Student: What is the starting design, and how does it sit on its target, a dynein light chain from Opisthorchiidae?

Target: MCAFVDIKATDFDTDWQEELAELIYEAACRSVSSRRTPAYLERQLRLRFGSGWTAMVSDDPLNLDWKSKRNFLYAVVGTRAFLVCRTGSRND

Starting minibinder, 90 residues: VASRAEIRRLMEESYELYLRLVALPADSPARRRAYREFSRVELEAATALIERGINVGEDASDESDLDFSDVLELAAETGGFEEFIELVLQ

The predicted pose of the binder on its target:
């Protein structure tokens, strides 16, 4: 069973934070390999919300440079750090 | 362990659900409901493939960790999903 999603930093509003946390939780709980988790999360974000998403996952929070990002959410689930960003030209 | 016929049905159902899902407006209630149905059937299909030892990423010519959902997205863009099913289940 996965630990809860601990949002550490974000510039998304509360409604977005809730939706993104749900998808991060699902990605963290799936039995896909840790290597596939970023690709899986990116796909689920695209399927649910549309294009423009990038997802990164690391066992070392220092490897995820969230301070340089816009439209981002940085969270921790258990021992893994998650960074999702909506990049590109789409804002919706 | 699911039969070849059951796996084919799950793969075809997953593809139909995928196409229905991506045709719906993002952030709509209908898309959220479609996403839940799709994700359940897709997981079932992916699990059945693994249990039969059928893995899209285990081909010697393909060292990527592509999963079944990656194939669905590619097939939706290219239209070759039935050919993929036939290759995988031969």

Tutor: All structures and binding outcomes here are computed predictions, not measurements. The binder's Tyr18 and Leu21 in helix 1 join Tyr35 and Phe38 in helix 2 around target Leu47. Its loop residue Asp67, with Asp70 and Glu73 in helix 3, forms salt bridges to a patch of target arginines: Arg36, Arg43 and Arg46. Each design is compared with the parent sequence, the best so far.

Student: Does the binder attach better after Y35M/D65Q?

Tutor: No, it is predicted to attach less well. In the parent sequence, Tyr35 lies against target Leu23 and Leu47 and hydrogen-bonds to Gln44, while the binder's loop residue Asp65 has a backbone hydrogen bond with target Arg36. The variant has no reliable placement, and neither change can be blamed alone.

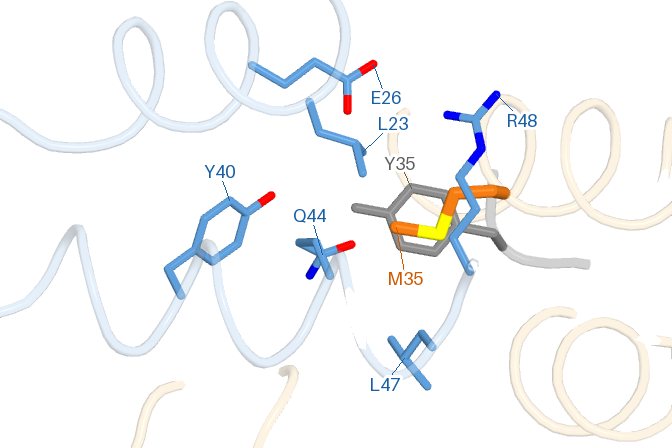
Y35M near target Leu23, Gln44 and Leu47, with the old side chain gray, the new one orange and target residues blue. Here and below, any dashes link polar atoms that lie close in one sampled model; only those that persist from model to model count as bonds in the text.

Student: Is F38E worth synthesizing for tighter binding?

Tutor: No, it is predicted to bind worse, with no dependable pose. Binder Phe38 rests against target Leu47, and a carboxylate probably suits that greasy neighbor poorly.

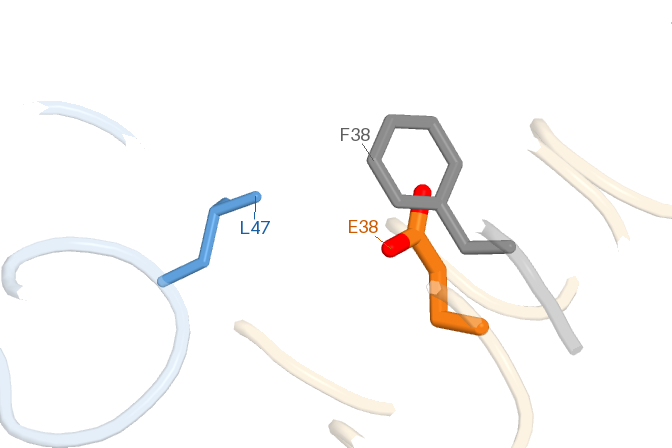
F38E beside target Leu47.

Student: What would you expect from L21W?

Tutor: Expect weaker binding. Binder Leu21 also touches target Leu47. The bulky indole may not fit there, though the variant's placement is uncertain.

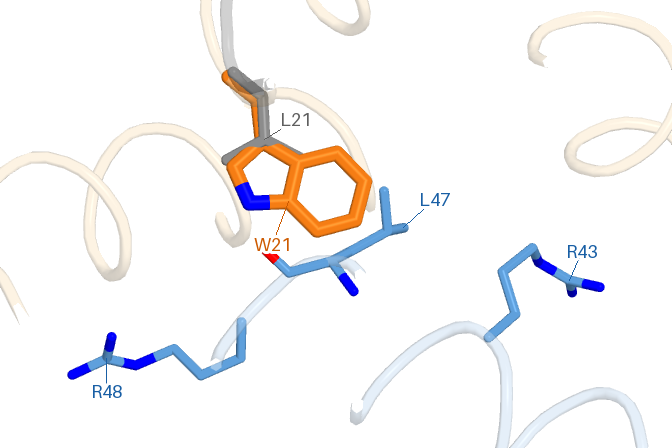
L21W laid onto the parent pose, with target Arg43, Leu47 and Arg48.

Student: Does D27V/R31M improve attachment?

Tutor: No, predicted attachment is weaker, and the pose is unresolved. The binder's loop residue Asp27 only grazes the target, but its Arg31 in helix 2 hydrogen-bonds to the backbone of target Arg46 and Leu47. Methionine's side chain cannot do that, a plausible cause, although the changes are not separated.

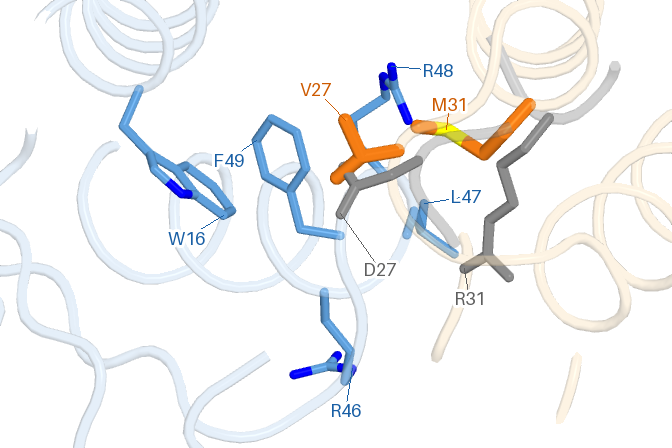
D27V/R31M laid onto the parent pose, with target Trp16, Arg46, Leu47 and Phe49.

Student: Is D70E worth making?

Tutor: Yes, predicted binding is far stronger, and this becomes the parent sequence. Binder Glu70 keeps the salt bridges to target Arg36 and Arg43 and adds packing against the latter. Binder Glu73 also gains a bridge to target Arg43, and binder Ser69 a hydrogen bond to target Gln44. The extra methylene probably lets helix 3 meet the arginines more comfortably.

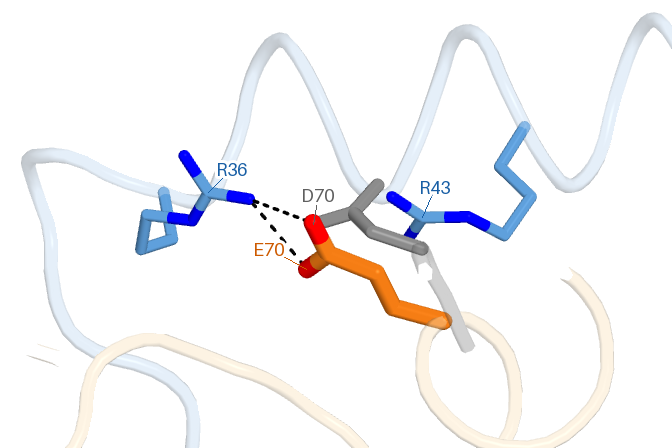
D70E with target Arg36 and Arg43.

Student: What should I expect from I50R?

Tutor: Expect roughly unchanged binding, so it is not kept. Neither side chain at this helix 2 position touches the target consistently.

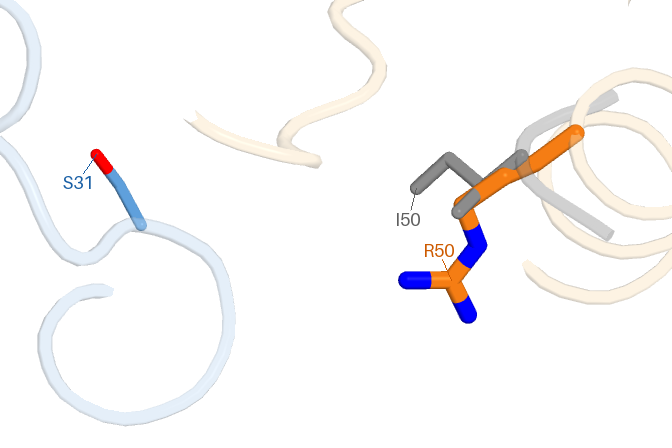
I50R with target Ser31.

Student: Does the binder hold better with E73D?

Tutor: No, it is predicted to hold far less well. Binder Glu73 bridges target Arg43 and Arg46, whereas aspartate reaches only Arg46. The pose shifts, and target Arg43 loses binder Glu70 while pairing with binder Glu42. The shorter acid seems to unsettle the whole charge network.

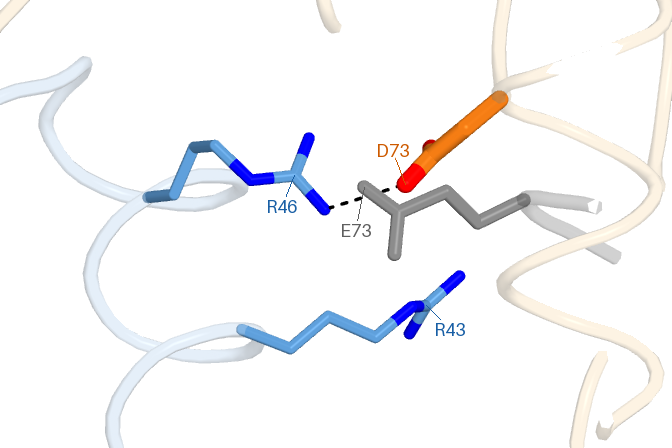
E73D with target Arg43 and Arg46.

Student: Would R32Y/Y35F be worth synthesizing?

Tutor: Likely yes: predicted binding improves, and both changes enter the parent sequence. In helix 2, binder Arg32 bridges target Glu19 and touches Phe49; its replacement tyrosine lies against target Arg48 instead. Binder Phe35 keeps the packing on target Leu23, Leu47 and Arg48 but loses the hydrogen bond to Gln44. Less positive charge near target Arg48 may help, as may a more hydrophobic ring, but neither change earns the credit alone.

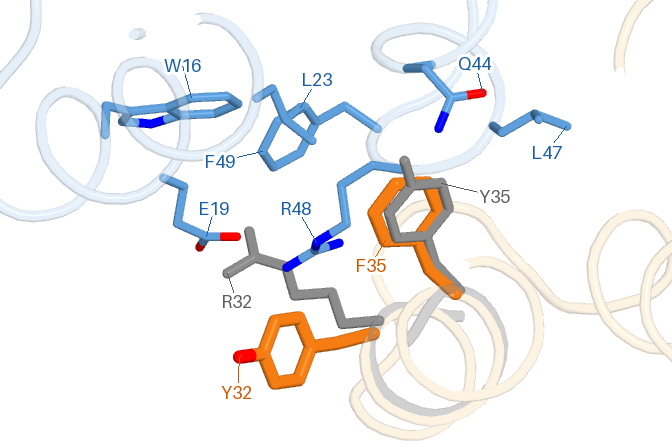
R32Y/Y35F with target Glu19, Leu23, Gln44, Leu47 and Arg48.

Student: What would Y32N do?

Tutor: Expect weaker binding. Asparagine hydrogen-bonds to target Arg48 instead of packing against it. The binder's own Arg36 ends up near that like charge, and its Phe38 leaves target Leu47. A broad ring probably serves better here than a small amide.

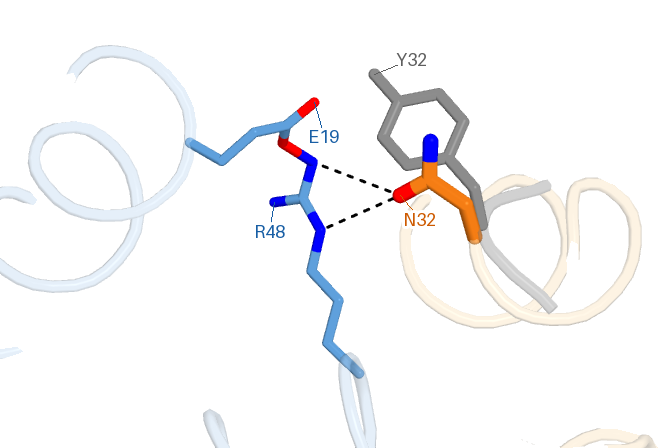
Y32N with target Glu19 and Arg48.

Student: Is attachment better after E42W?

Tutor: No, it is predicted to be far worse, with no trustworthy pose. Binder Glu42 in helix 2 forms a salt bridge with target Arg30. Tryptophan removes the charge and adds bulk, and either could hurt.

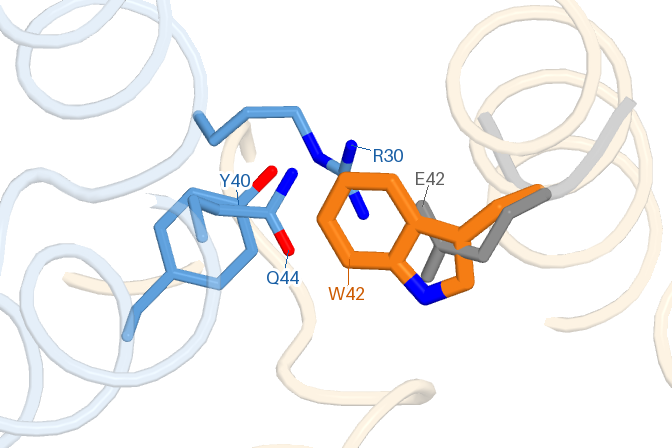
E42W laid onto the parent pose, with target Arg30, Tyr40 and Gln44.

Student: Does Y18F merit synthesis?

Tutor: Probably not; predicted binding looks unchanged, so binder Tyr18 stays. Either ring rests on target Leu47, suggesting that the hydroxyl matters little.

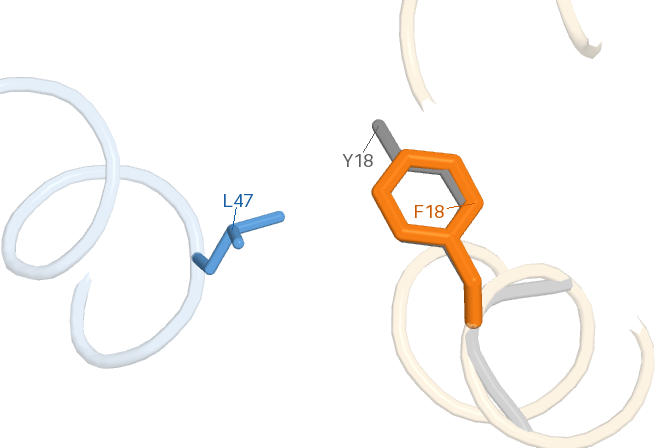
Y18F beside target Leu47.

Student: What do you expect with F35V?

Tutor: Expect much weaker binding. Binder Phe35 spans target Leu23, Leu47 and Arg48. The variant cannot be placed reliably, and valine is probably too short to cover that surface.

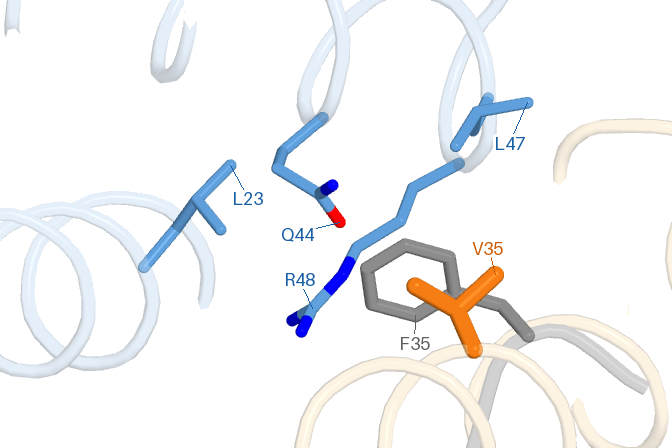
F35V with target Leu23, Gln44, Leu47 and Arg48.

Student: Does S64Q make the binder attach better?

Tutor: Yes, it is predicted to attach better, and it joins the parent sequence. The binder's loop residue Ser64 only brushes target Arg36, and glutamine makes no lasting contact, so the contacts do not explain the gain.

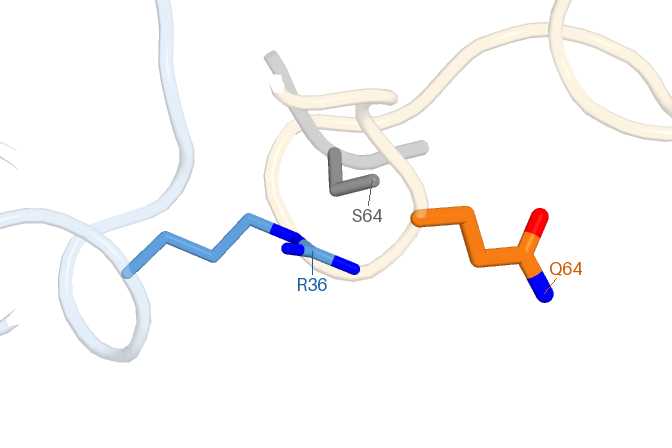
S64Q with target Arg36.

Student: Is F35D/E63L worth making?

Tutor: No, predicted binding is far worse, without a settled pose. The binder's loop residue Glu63 has no stable target contact, whereas its Phe35 covers target Leu23, Gln44, Leu47 and Arg48. Putting a small acid against those leucines is the likelier cause, though it is not isolated.

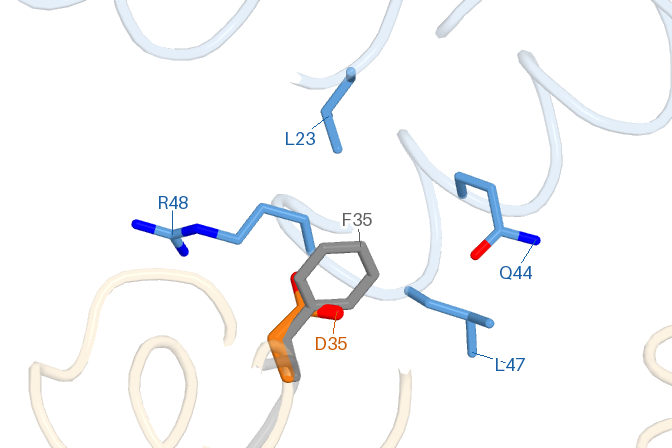
F35D laid onto the parent pose, with target Leu23, Gln44, Leu47 and Arg48.

Student: How would you expect S69Y to fare?

Tutor: Expect much weaker binding. Binder Ser69 in helix 3 hydrogen-bonds to target Gln44; tyrosine instead bonds to target Arg30 and leans on Tyr40 and Arg43. Meanwhile, binder Asp65 and Glu70 lose their bonds to target Arg36, and binder Glu73 its bridge to target Arg43. The ring may gain its contacts at its neighbors' expense.

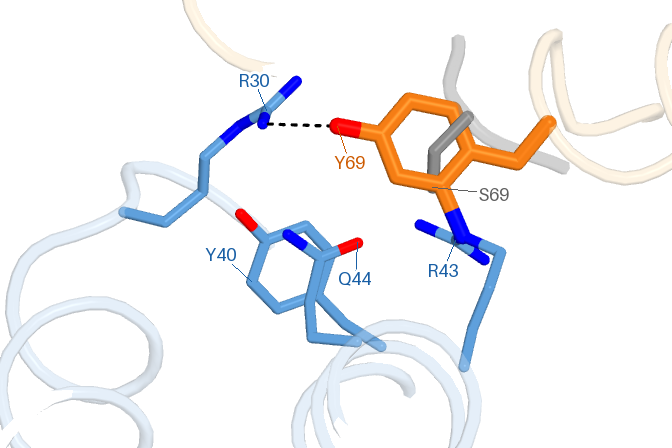
S69Y with target Arg30, Tyr40, Arg43 and Gln44.

Student: Does E70D improve the binder's hold?

Tutor: No, the predicted hold is weaker. Aspartate still bridges target Arg36 and Arg43 but no longer packs against the latter, again suggesting that length matters as well as charge.

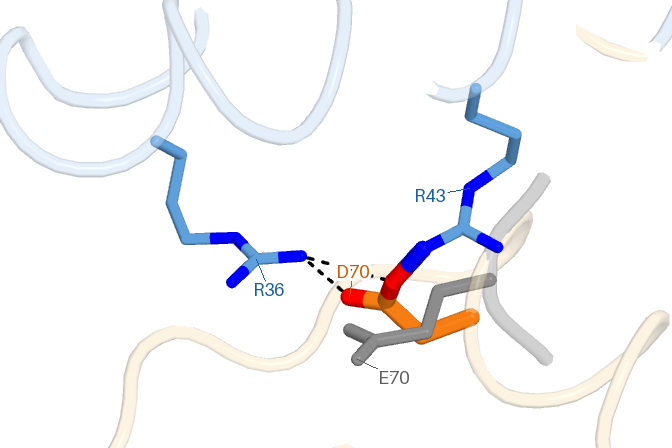
E70D with target Arg36 and Arg43.

Student: Should I synthesize L21I for tighter binding?

Tutor: No, it is predicted to bind worse. Isoleucine still touches target Leu47, but target Arg43 loses its bridge to binder Glu70 and gains a hydrogen bond from binder Ser69. Branching nearer the backbone may nudge the fit.

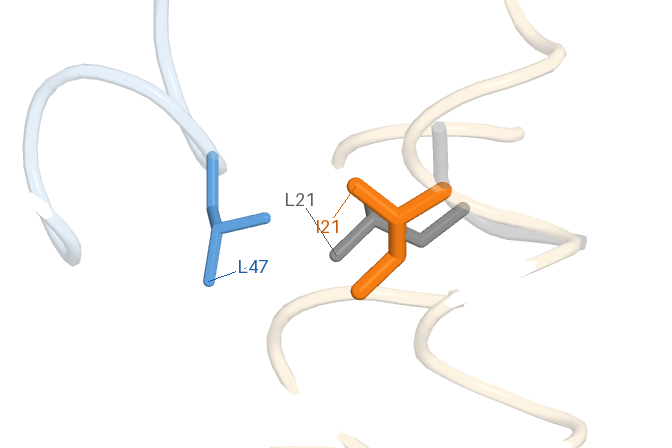
L21I beside target Leu47.

Student: What would you expect after S69Q?

Tutor: Expect about the same binding, so serine stays. Glutamine hydrogen-bonds to target Gln44 and Arg43 and packs on the latter. That arginine loses binder Glu70's packing and Glu73's bridge, and binder Phe38 leaves target Leu47. Gains and losses seem to cancel.

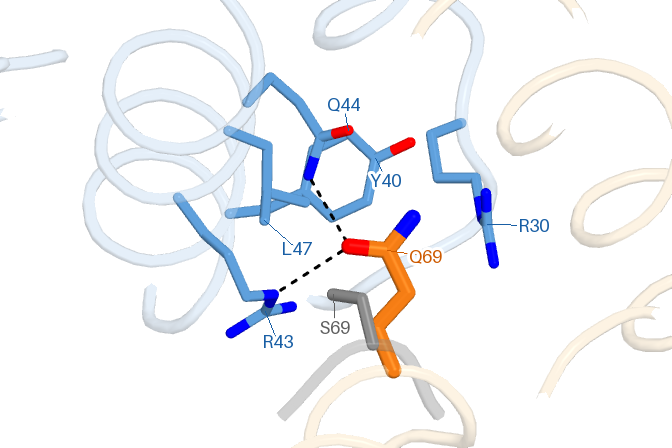
S69Q with target Tyr40, Arg43, Gln44 and Leu47.

Student: Does the binder attach better with S39R/E70W?

Tutor: No, predicted attachment is about as before, and neither change is kept. Binder Ser39 in helix 2 scarcely reaches target Gln44, while arginine there bridges target Glu26. Binder Trp70 gives up the bridges to target Arg36 and Arg43, and binder Leu66 gains contacts with target Arg30 and Ser31. The new contacts may offset the lost ones, but the separate effects are unknown.

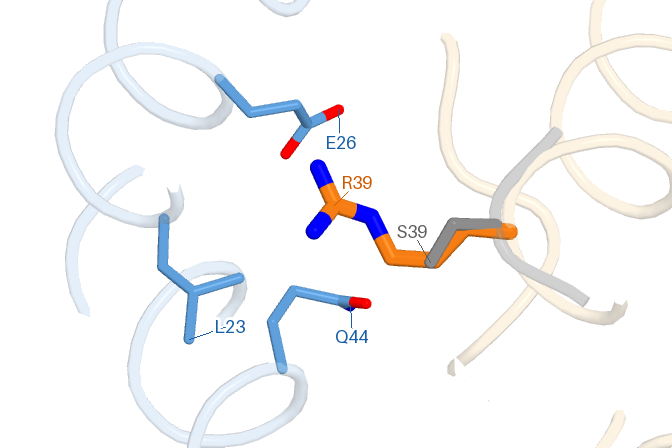
S39R with target Leu23, Glu26 and Gln44.

Student: Which design is best overall?

Tutor: The one carrying R32Y/Y35F/S64Q/D70E, with a confidently modelled interface and far better predicted binding than the start.

Its sequence: VASRAEIRRLMEESYELYLRLVALPADSPARYRAFREFSRVELEAATALIERGINVGEDASDEQDLDFSEVLELAAETGGFEEFIELVLQ

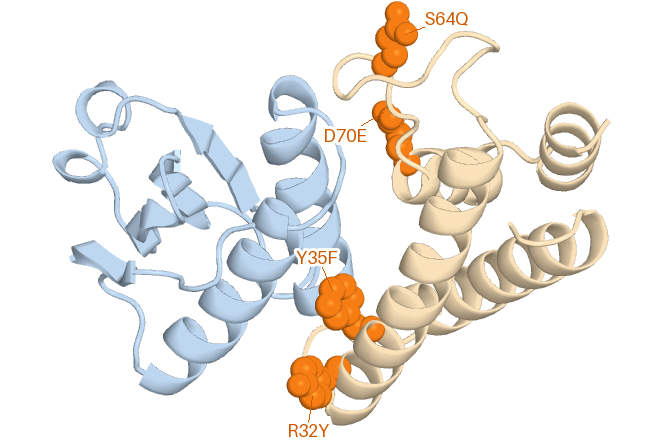
The final complex, with the target pale blue, the binder pale orange and side chains that differ from the start as orange spheres.

Student: So what does this target want from a binder?

Tutor: The predictions favor a fitted hydrophobic cluster around target Leu47: on the binder, tyrosine or phenylalanine at 18, leucine at 21, and phenylalanine at 35 and 38. Beside it, binder Tyr32 covers target Arg48, and binder Arg31 bonds to the target's backbone.

They also favor acids facing the target's arginines: binder Glu42 for target Arg30, and binder Asp67, Glu70 and Glu73 for the patch of target Arg36, Arg43 and Arg46. Glutamine is preferred to serine at binder position 64, for unclear reasons.

On the binder, they argue against shortening the acids at 70 and 73, shrinking the rings at 32 and 35, putting charge into the hydrophobic cluster, using isoleucine at 21, or placing bulky aromatics at 21, 42 or 69.